Researcher: The target is a YjcQ family protein from Faecalibaculum rodentium, or possibly one domain of it, and the binder is an antibody Fv, numbered sequentially along each chain.

Target sequence: MYRKRKGSKSMAKDDYFVLVYKVLSYLYACLKKGKDVTPEMLDRHGPIFQGVPEKYYVYIFRNLIDGKYIKGPFIAEYEDKTEVWKVDESTITPEGISYLMDNSTIEKVKQFLKDIKDVVPGI

Starting design: VH: QVQLKESGPGLVAPSQSLSITCTVSGFSLTSSYVHWVRQPPGKGLEWLGIIDPQGNTLYDSALMSRLSISKDNSKSQVFLKMNSLQSTDTAMYYCASNGGSKNPYLKYWGQGTLVTVSA VL: DVLMTQTPLSLPVSLGDQASISCRSSQILQYSGGTNYLEWYLQKPGQSPKLLIYKASNRASGVPDRFSGSGSGTDFTLKISGVEAEDLGVYYCFQNFHPPPTFGGGTQLEIK

Predicted complex (target, then binder):
């Protein structure tokens, strides 16, 4: 009867929720293992974001910060550019953990967690 | 007309807490960044911290364990609190802002308020 | 933290002279081909700081054209052509590009 969809139009690697849950999953893994965030993991050109447009990268962090899902980073706004400061000081909050647990079954997030175990020290 | 004005305690005993209020007019705190800067007598300017339109903060790393910035948008007030004062915290304290501009520079400054920490 | 080094620390001049103040940052203050986020402030005796120059070379509103800023990357200069008595005070460079924002140590402009 109903068409079967894996999400509406398939979950692209740059889908909003995929990126958010990859960030939160990575931060939660760092927290549980007592490991520092690796700056390369959260860089716009790193494994999570893979070079998404700068405005979208900033949008993701803006929502994470303003939604209180993470602490540490700060958004600095300029006339011609917006920057995310202190990205490597990101820490997931209890609100972020709760949000992640409600949505932890996203398949792209599960695959990402498997993939990073060999790349990030101590995860 | 854009204005910022600091109001603080003047004289504070060591180990006590400092509270300073920056009252702004002519722009909205919901669209602006406010910085705190201090200047010890006869010395240079020292950046302390910043609060964004949404209330997110960033502090000087050496002071962050003792420093808190908050605001009340409806009262147009930004607050600086610093705990465990020492004589080295004696300074003129300024608030400064971009005034809601997209440019990050500190166009508008308060007159400053002198805080003296004396034993 | 980004270190902002100003030279000289004290600059005595005669009225009408040209003054030149250097600011050097320990890190680059621009993206490739982008804006240099370097500012200059003047603090006159007994007053709050006042913005003079933003984006390394743009004069703020109301600032006389005898003030000019230049430089890029890590090396920046403020020049004052024809120094006037009202220019007395301390000049600070400031970067707001790398966290935390940082001031230079200041340059005292003194009239001889």
């Amino acid at each position: 009867m109903y068409r079967k969809r894996k999400g509406s139009k398939s979950m692209a690697k740059d889908d909003y929720f995929v990126l958010v849950y990859k960030v939160l999953s990575y931060l939660y893994a760092c927290l549980k293992k007592g490991k520092d965030v690796t700056p390369e993991m959260l860089d716009r050109h790193g494994p999570i974001f893979q070079g998404v447009p700068e405005k979208y990268y900033v949008y993701i962090f803006r929502n994470l910060i303003d939604g209180k899902y993470i602490k540490g980073p700060f958004i600095a706004e300029y006339e011609d550019k917006t920057e995310v400061w202190k990205v490597d000081e990101s820490t997931i909050t209890p609100e972020g953990i709760s949000y992640l647990m409600d949505n932890s079954t996203i398949e792209k997030v599960k695959q990402f967690l498997k993939d990073i175990k060999d790349v990030v020290p101590g995860i | 007309q854009v204005q910022l004005k600091e109001s603080g305690p003047g004289l504070v005993a060591p180990s006590q807490s400092l509270s300073i209020t920056c009252t702004v007019s002519g722009f909205s705190l919901t669209s602006s960044y406010v910085h705190w800067v201090r200047q010890p007598p006869g010395k240079g300017l020292e950046w302390l911290g910043i609060i964004d339109p949404q209330g997110n903060t960033l502090y000087d790393s050496a002071l962050m364990s003792r420093l808190s910035i908050s605001k009340d948008n409806s009262k147009s007030q930004v607050f600086l609190k610093m705990n465990s004062l020492q004589s080295t915290d004696t300074a003129m304290y300024y608030c400064a802002s971009n005034g809601g501009s997209k440019n990050p520079y500190l166009k508008y400054w308060g007159q400053g308020t002198l805080v003296t920490v004396s034993a | 933290d980004v270190l902002m080094t100003q030279t000289p620390l004290s600059l005595p001049v005669s009225l009408g002279d040209q003054a030149s103040i250097s600011c050097r940052s320990s890190q680059i203050l621009q993206y490739s081909g982008g804006t240099n986020y370097l500012e200059w402030y003047l603090q006159k005796p007994g007053q709050s700081p006042k913005l003079l120059i933003y984006k390394a070379s743009n004069r703020a509103s109301g600032v006389p054209d005898r003030f000019s800023g230049s430089g890029s990357g890590t090396d920046f200069t403020l020049k004052i052509s024809g120094v006037e008595a009202e220019d007395l005070g301390v000049y600070y460079c400031f970067q707001n590009f790398h966290p935390p924002p940082t001031f230079g140590g200041g340059t005292q402009l003194e009239i001889k």

What is the site like?

Modeller: It spans helical I65 and D66 and the strands and loops from F74 to K86, mixing aromatic F74, Y78 and W85 with acidic residues and lysines. Every structure and outcome here is computed, and no affinity is measured.

Researcher: What does light-chain Y37A do in CDR-L1?

Modeller: Predicted affinity decreases sharply. The tyrosine rests against the target's Y78 and hydrogen-bonds to D80. Alanine is presumably too short for either job, and the model finds no reliable binding arrangement.

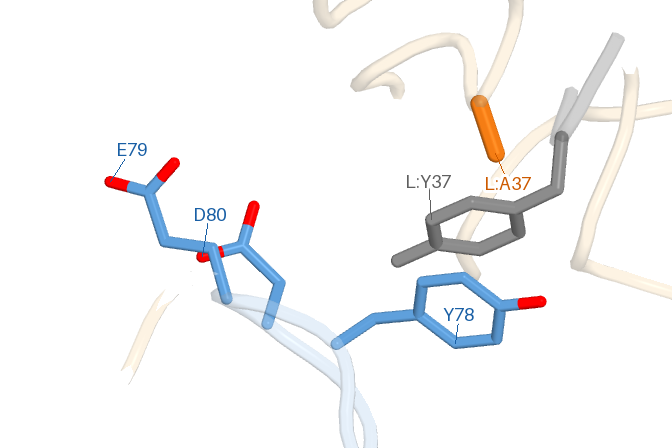
Light-chain Y37A near Y78, E79 and D80, with the old side chain gray, the new one orange and target residues blue. These views use one predicted model apiece and draw its polar contacts as dashes; the text follows the consensus of the predictions, so the two can differ.

Researcher: And light-chain Y37F?

Modeller: Computed binding goes down. Phenylalanine stays against the target's Y78 and touches K81, but lacks the hydroxyl that bonds to D80. Light-chain Y31 also loses its hold on E83, and light-chain F97 its backbone bond to Y78. A ring alone seems insufficient here.

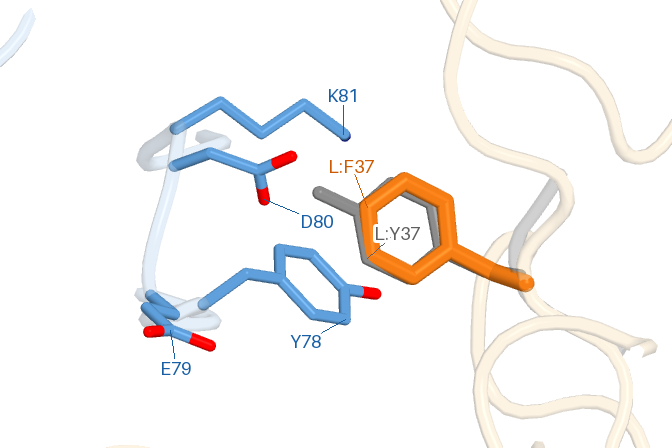
Light-chain Y37F with target residues Y78 through K81.

Researcher: How does heavy-chain Y33L fare in CDR-H1?

Modeller: It is much less likely to bind, by the model. Tyrosine lies against the target's F74 and hydrogen-bonds to the I75 backbone. Leucine offers neither an aromatic face nor a hydroxyl, which may be why no dependable pose emerges.

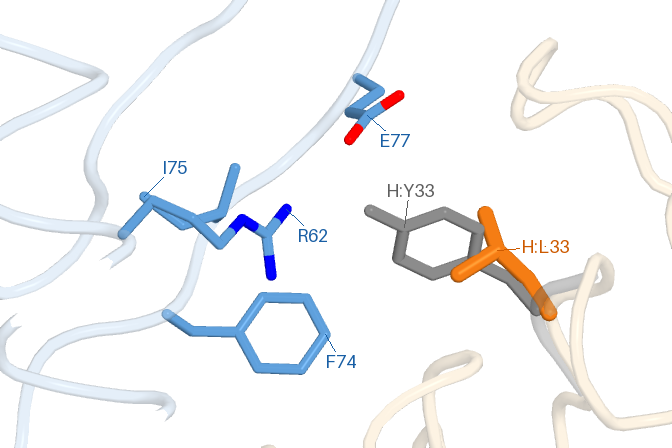
Heavy-chain Y33L, laid onto the earlier design's pose, near F74, I75 and E77.

Researcher: What about heavy-chain I50L in CDR-H2?

Modeller: This candidate is predicted to bind far more weakly. Isoleucine contacts the target's F74, whereas with leucine the antibody's placement is uncertain. The two are similarly hydrophobic, so shape may matter: leucine branches farther from the backbone.

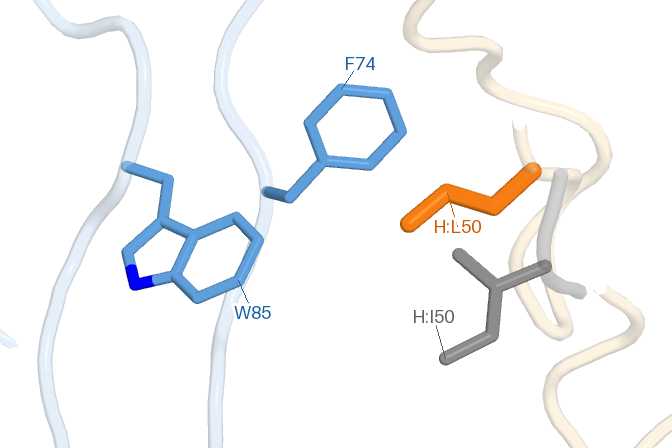
Heavy-chain I50L beside target F74 and W85.

Researcher: What happens with light-chain Y31W in CDR-L1?

Modeller: Predicted affinity increases, making this the best design so far. Tryptophan gives up tyrosine's hydrogen bond to the target's E83 but still touches K81 and E83, and now reaches Y78. Its broader ring plausibly covers this patch better. Heavy-chain N103 also gains a hydrogen bond to the E79 backbone.

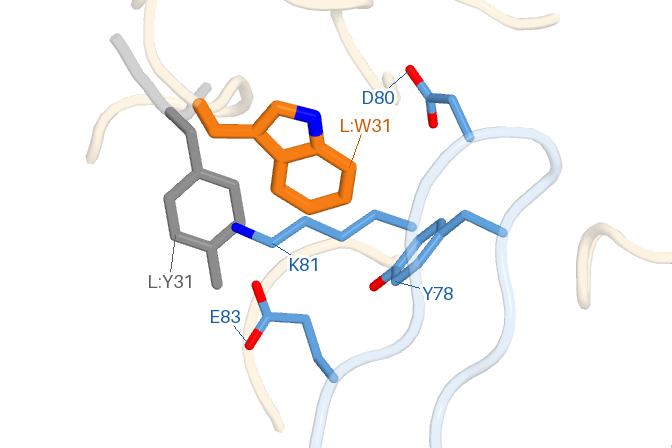
Light-chain Y31W among target Y78, D80, K81 and E83.

Researcher: Carrying that swap forward, what does light-chain P99N do in CDR-L3?

Modeller: Computed binding goes down steeply. Proline sits against the target's W85 and K86, and asparagine yields no trustworthy complex. The swap removes a ring that both offers nonpolar surface and restrains the loop, and either loss could matter.

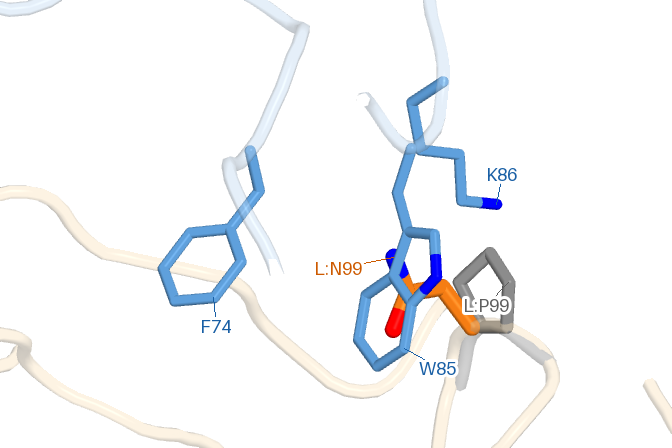
Light-chain P99N, laid onto the earlier design's pose, near F74, W85 and K86.

Researcher: And light-chain F97Y, in the same loop?

Modeller: The model predicts weaker binding. Phenylalanine touches the target's Y78 and bonds to it through the backbone; tyrosine shows a backbone bond to W85 instead. Light-chain W31 also comes away from Y78 and E83, suggesting that the added hydroxyl unsettles this aromatic cluster.

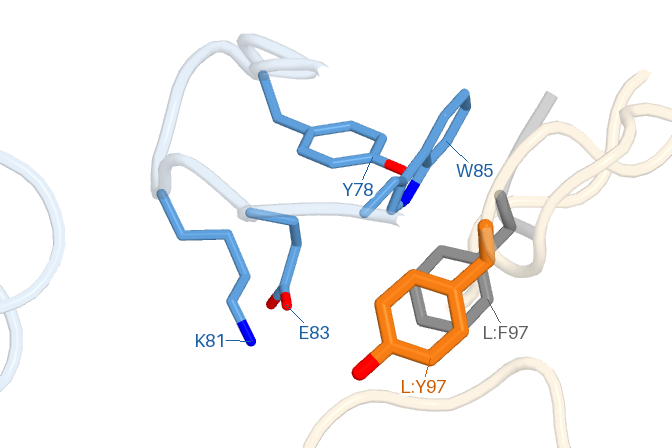
Light-chain F97Y with target Y78, K81, E83 and W85.

Researcher: How does heavy-chain L58A turn out in CDR-H2?

Modeller: There is a large decrease in predicted affinity. Leucine spans the target's F74, W85 and K86, while alanine reaches only F74. Heavy-chain S61 gains a hydrogen bond to K86 and light-chain K55 touches E79, but these apparently cannot replace the lost nonpolar contact.

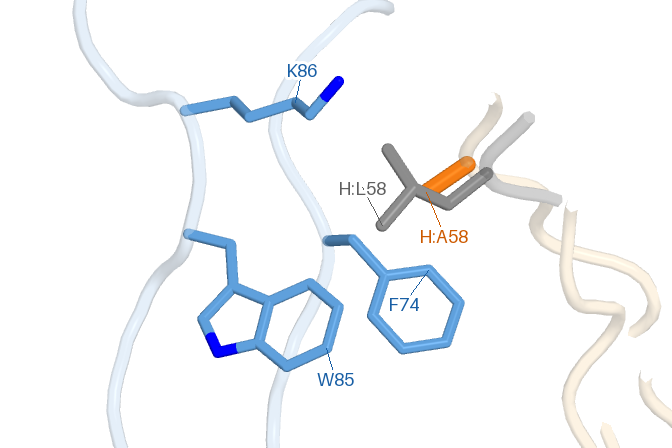
Heavy-chain L58A facing target F74, W85 and K86.

Researcher: What about light-chain P99Y?

Modeller: Binding is predicted to be much weaker. Tyrosine touches the target's W85 and K86 just as proline does, so the contacts don't explain it. Proline's compact shape or backbone restraint may be what counts.

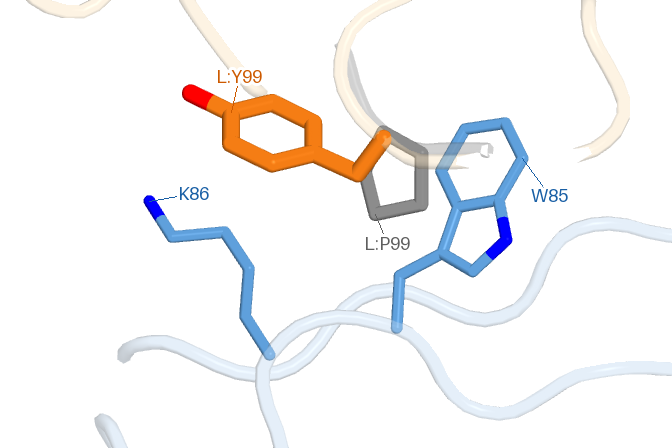
Light-chain P99Y beside target W85 and K86.

Researcher: What does heavy-chain Y33L do now that light-chain W31 is present?

Modeller: Computed binding again goes far down. Without the tyrosine that meets the target's F74 and I75 backbone, the model still cannot place the antibody reliably. The light-chain tryptophan does not appear to compensate.

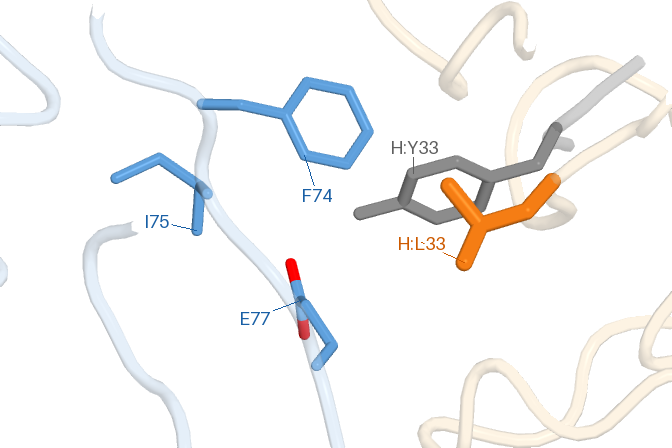
Heavy-chain Y33L near target F74, I75 and E77.

Researcher: And heavy-chain I50T?

Modeller: Predicted affinity is essentially unchanged, so isoleucine stays. Threonine keeps the contact with the target's F74. Like isoleucine and unlike leucine, it branches at its first side-chain carbon, which suggests that shape matters more here than hydrophobicity.

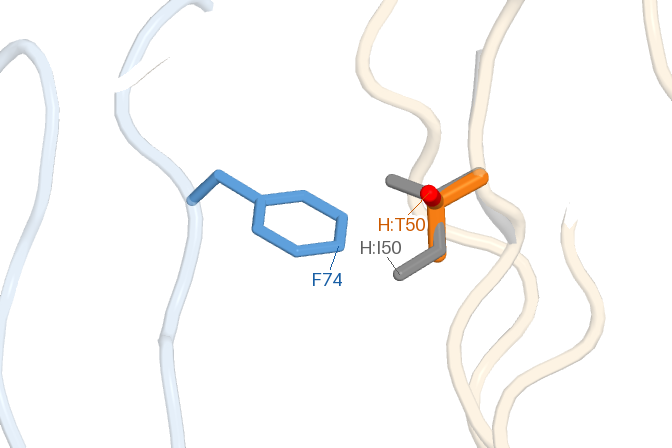
Heavy-chain I50T next to target F74.

Researcher: How does heavy-chain L58V fare?

Modeller: It is predicted to bind far more weakly. Like alanine, valine keeps the target's F74 but misses W85 and K86, so leucine's length seems important. Heavy-chain T57 gains a backbone bond to K86, while heavy-chain N56 loses its contacts with I65 and D66. Heavy-chain D52 no longer sits near the like-charged D66, but any relief seems outweighed.

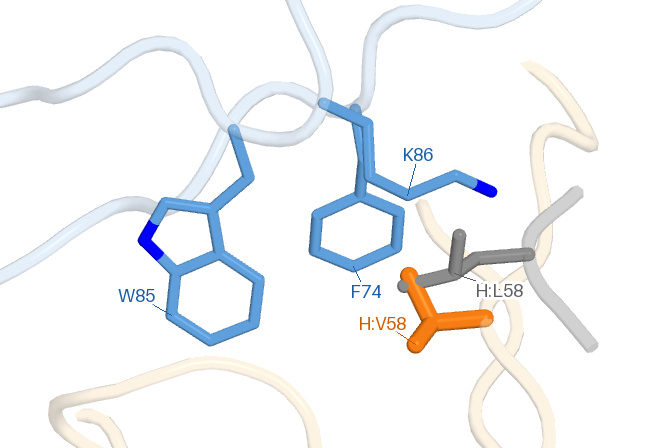
Heavy-chain L58V with target F74, W85 and K86.

Researcher: What about light-chain P101V in CDR-L3?

Modeller: Computed binding holds about level, and the swap is not kept. Valine rests on the target's W85 as proline does, though light-chain F97 loses its backbone bond to Y78. Another small nonpolar residue seems adequate here.

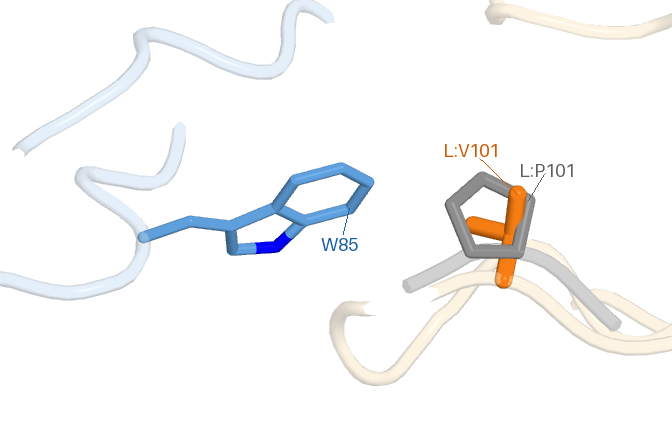
Light-chain P101V beside target W85.

Researcher: And heavy-chain T57N in CDR-H2?

Modeller: The candidate is about as likely to bind, by the model, so threonine remains. Both residues only graze the target's F74, which probably explains the tolerance. Heavy-chain N103 loses its bond to the E79 backbone at no evident cost.

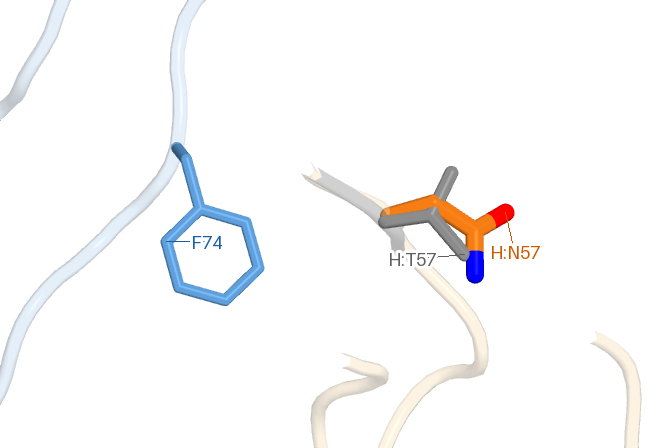
Heavy-chain T57N near target F74.

Researcher: What does heavy-chain P104I do in CDR-H3?

Modeller: It is predicted to bind more tightly and becomes the best design so far. Proline by now only brushes the target's E77. Isoleucine contacts A76, E77 and W85, and forms a backbone-to-backbone hydrogen bond with E77. Unlike proline, it has a backbone NH to donate, which may help it pair with this strand. Heavy-chain K102 also gains a backbone bond with Y78, heavy-chain Y33 reaches E77, and light-chain K55 touches E79.

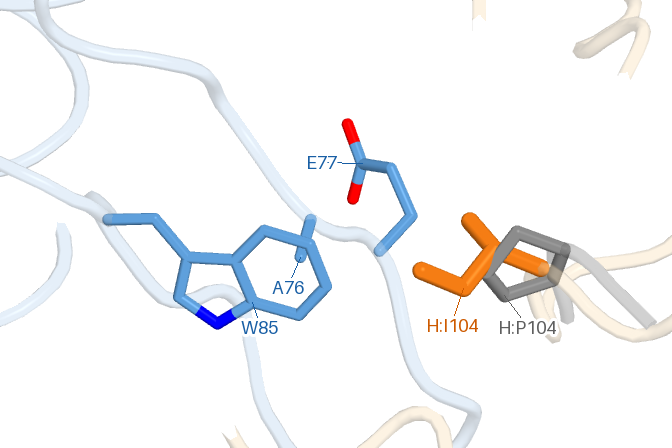
Heavy-chain P104I with target A76, E77 and W85.

Researcher: With that swap included, what about light-chain P99I?

Modeller: Predicted affinity decreases greatly. Isoleucine still touches the target's W85 and K86, but light-chain F97 loses its backbone bonds to Y78 and W85. Together with the asparagine and tyrosine results, this suggests that proline holds CDR-L3 in shape.

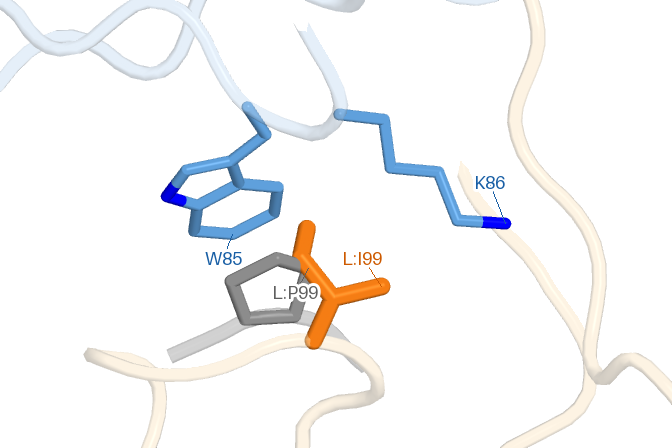
Light-chain P99I beside target W85 and K86.

Researcher: How does light-chain Y37R turn out?

Modeller: Computed binding goes up, and the swap is kept. Arginine preserves the contact with the target's Y78 and replaces the hydrogen bond to D80 with a salt bridge. A long, positive side chain plausibly suits this acidic loop, supplying the polar partner that alanine and phenylalanine lack.

The heavy-chain contacts shift too. Heavy-chain Y33 hydrogen-bonds to E77. Heavy-chain K102 trades its Y78 backbone bond and E79 contact for contact with E77, while heavy-chain N103 touches Y78 and loses its bond to the E79 backbone.

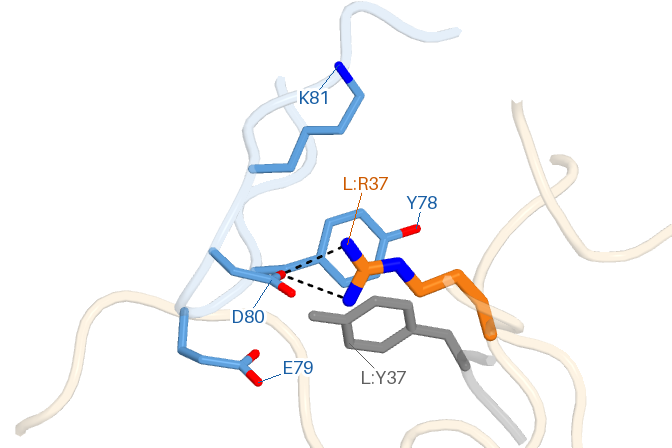
Light-chain Y37R with target residues Y78 through K81.

Researcher: Which design is best overall?

Modeller: The one combining light-chain Y31W/Y37R with heavy-chain P104I. It is predicted to bind far more tightly than the starting design, and its modelled interface is confident.

Final design: VH: QVQLKESGPGLVAPSQSLSITCTVSGFSLTSSYVHWVRQPPGKGLEWLGIIDPQGNTLYDSALMSRLSISKDNSKSQVFLKMNSLQSTDTAMYYCASNGGSKNIYLKYWGQGTLVTVSA VL: DVLMTQTPLSLPVSLGDQASISCRSSQILQWSGGTNRLEWYLQKPGQSPKLLIYKASNRASGVPDRFSGSGSGTDFTLKISGVEAEDLGVYYCFQNFHPPPTFGGGTQLEIK

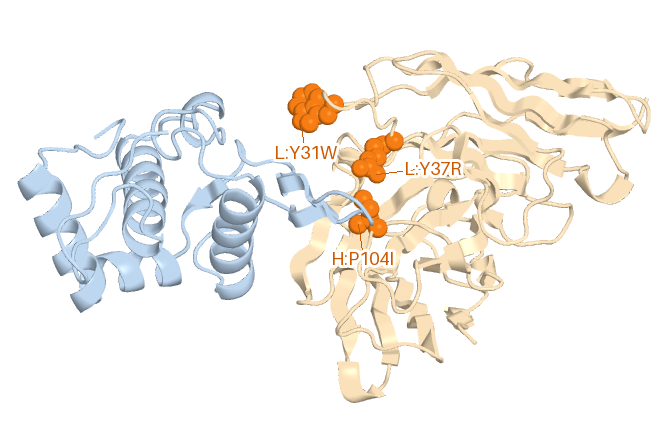
The whole final complex, with the target pale blue, the binder pale orange and side chains that differ from the start as orange spheres.

Researcher: What does this target want from a binder?

Modeller: The predictions favor close-fitting cover for its aromatic residues and positive charge beside its acidic loop. Around the target's F74 and W85, they favor tyrosine at heavy-chain 33, isoleucine or threonine at heavy-chain 50, and leucine's reach at heavy-chain 58. Isoleucine at heavy-chain 104 adds nonpolar contact and backbone pairing with E77.

Along the target's Y78 to K81 loop, they favor tryptophan at light-chain 31, phenylalanine at light-chain 97 and arginine at light-chain 37, with light-chain K55 also forming salt bridges to E79 and D80. Against W85 and K86, they favor proline at light-chain 99, while light-chain 101 also accepts valine.

They argue against leucine at heavy-chain 33 or 50, shortening heavy-chain L58, adding a hydroxyl to light-chain F97, replacing light-chain P99, or leaving the target's D80 without a polar partner at light-chain 37.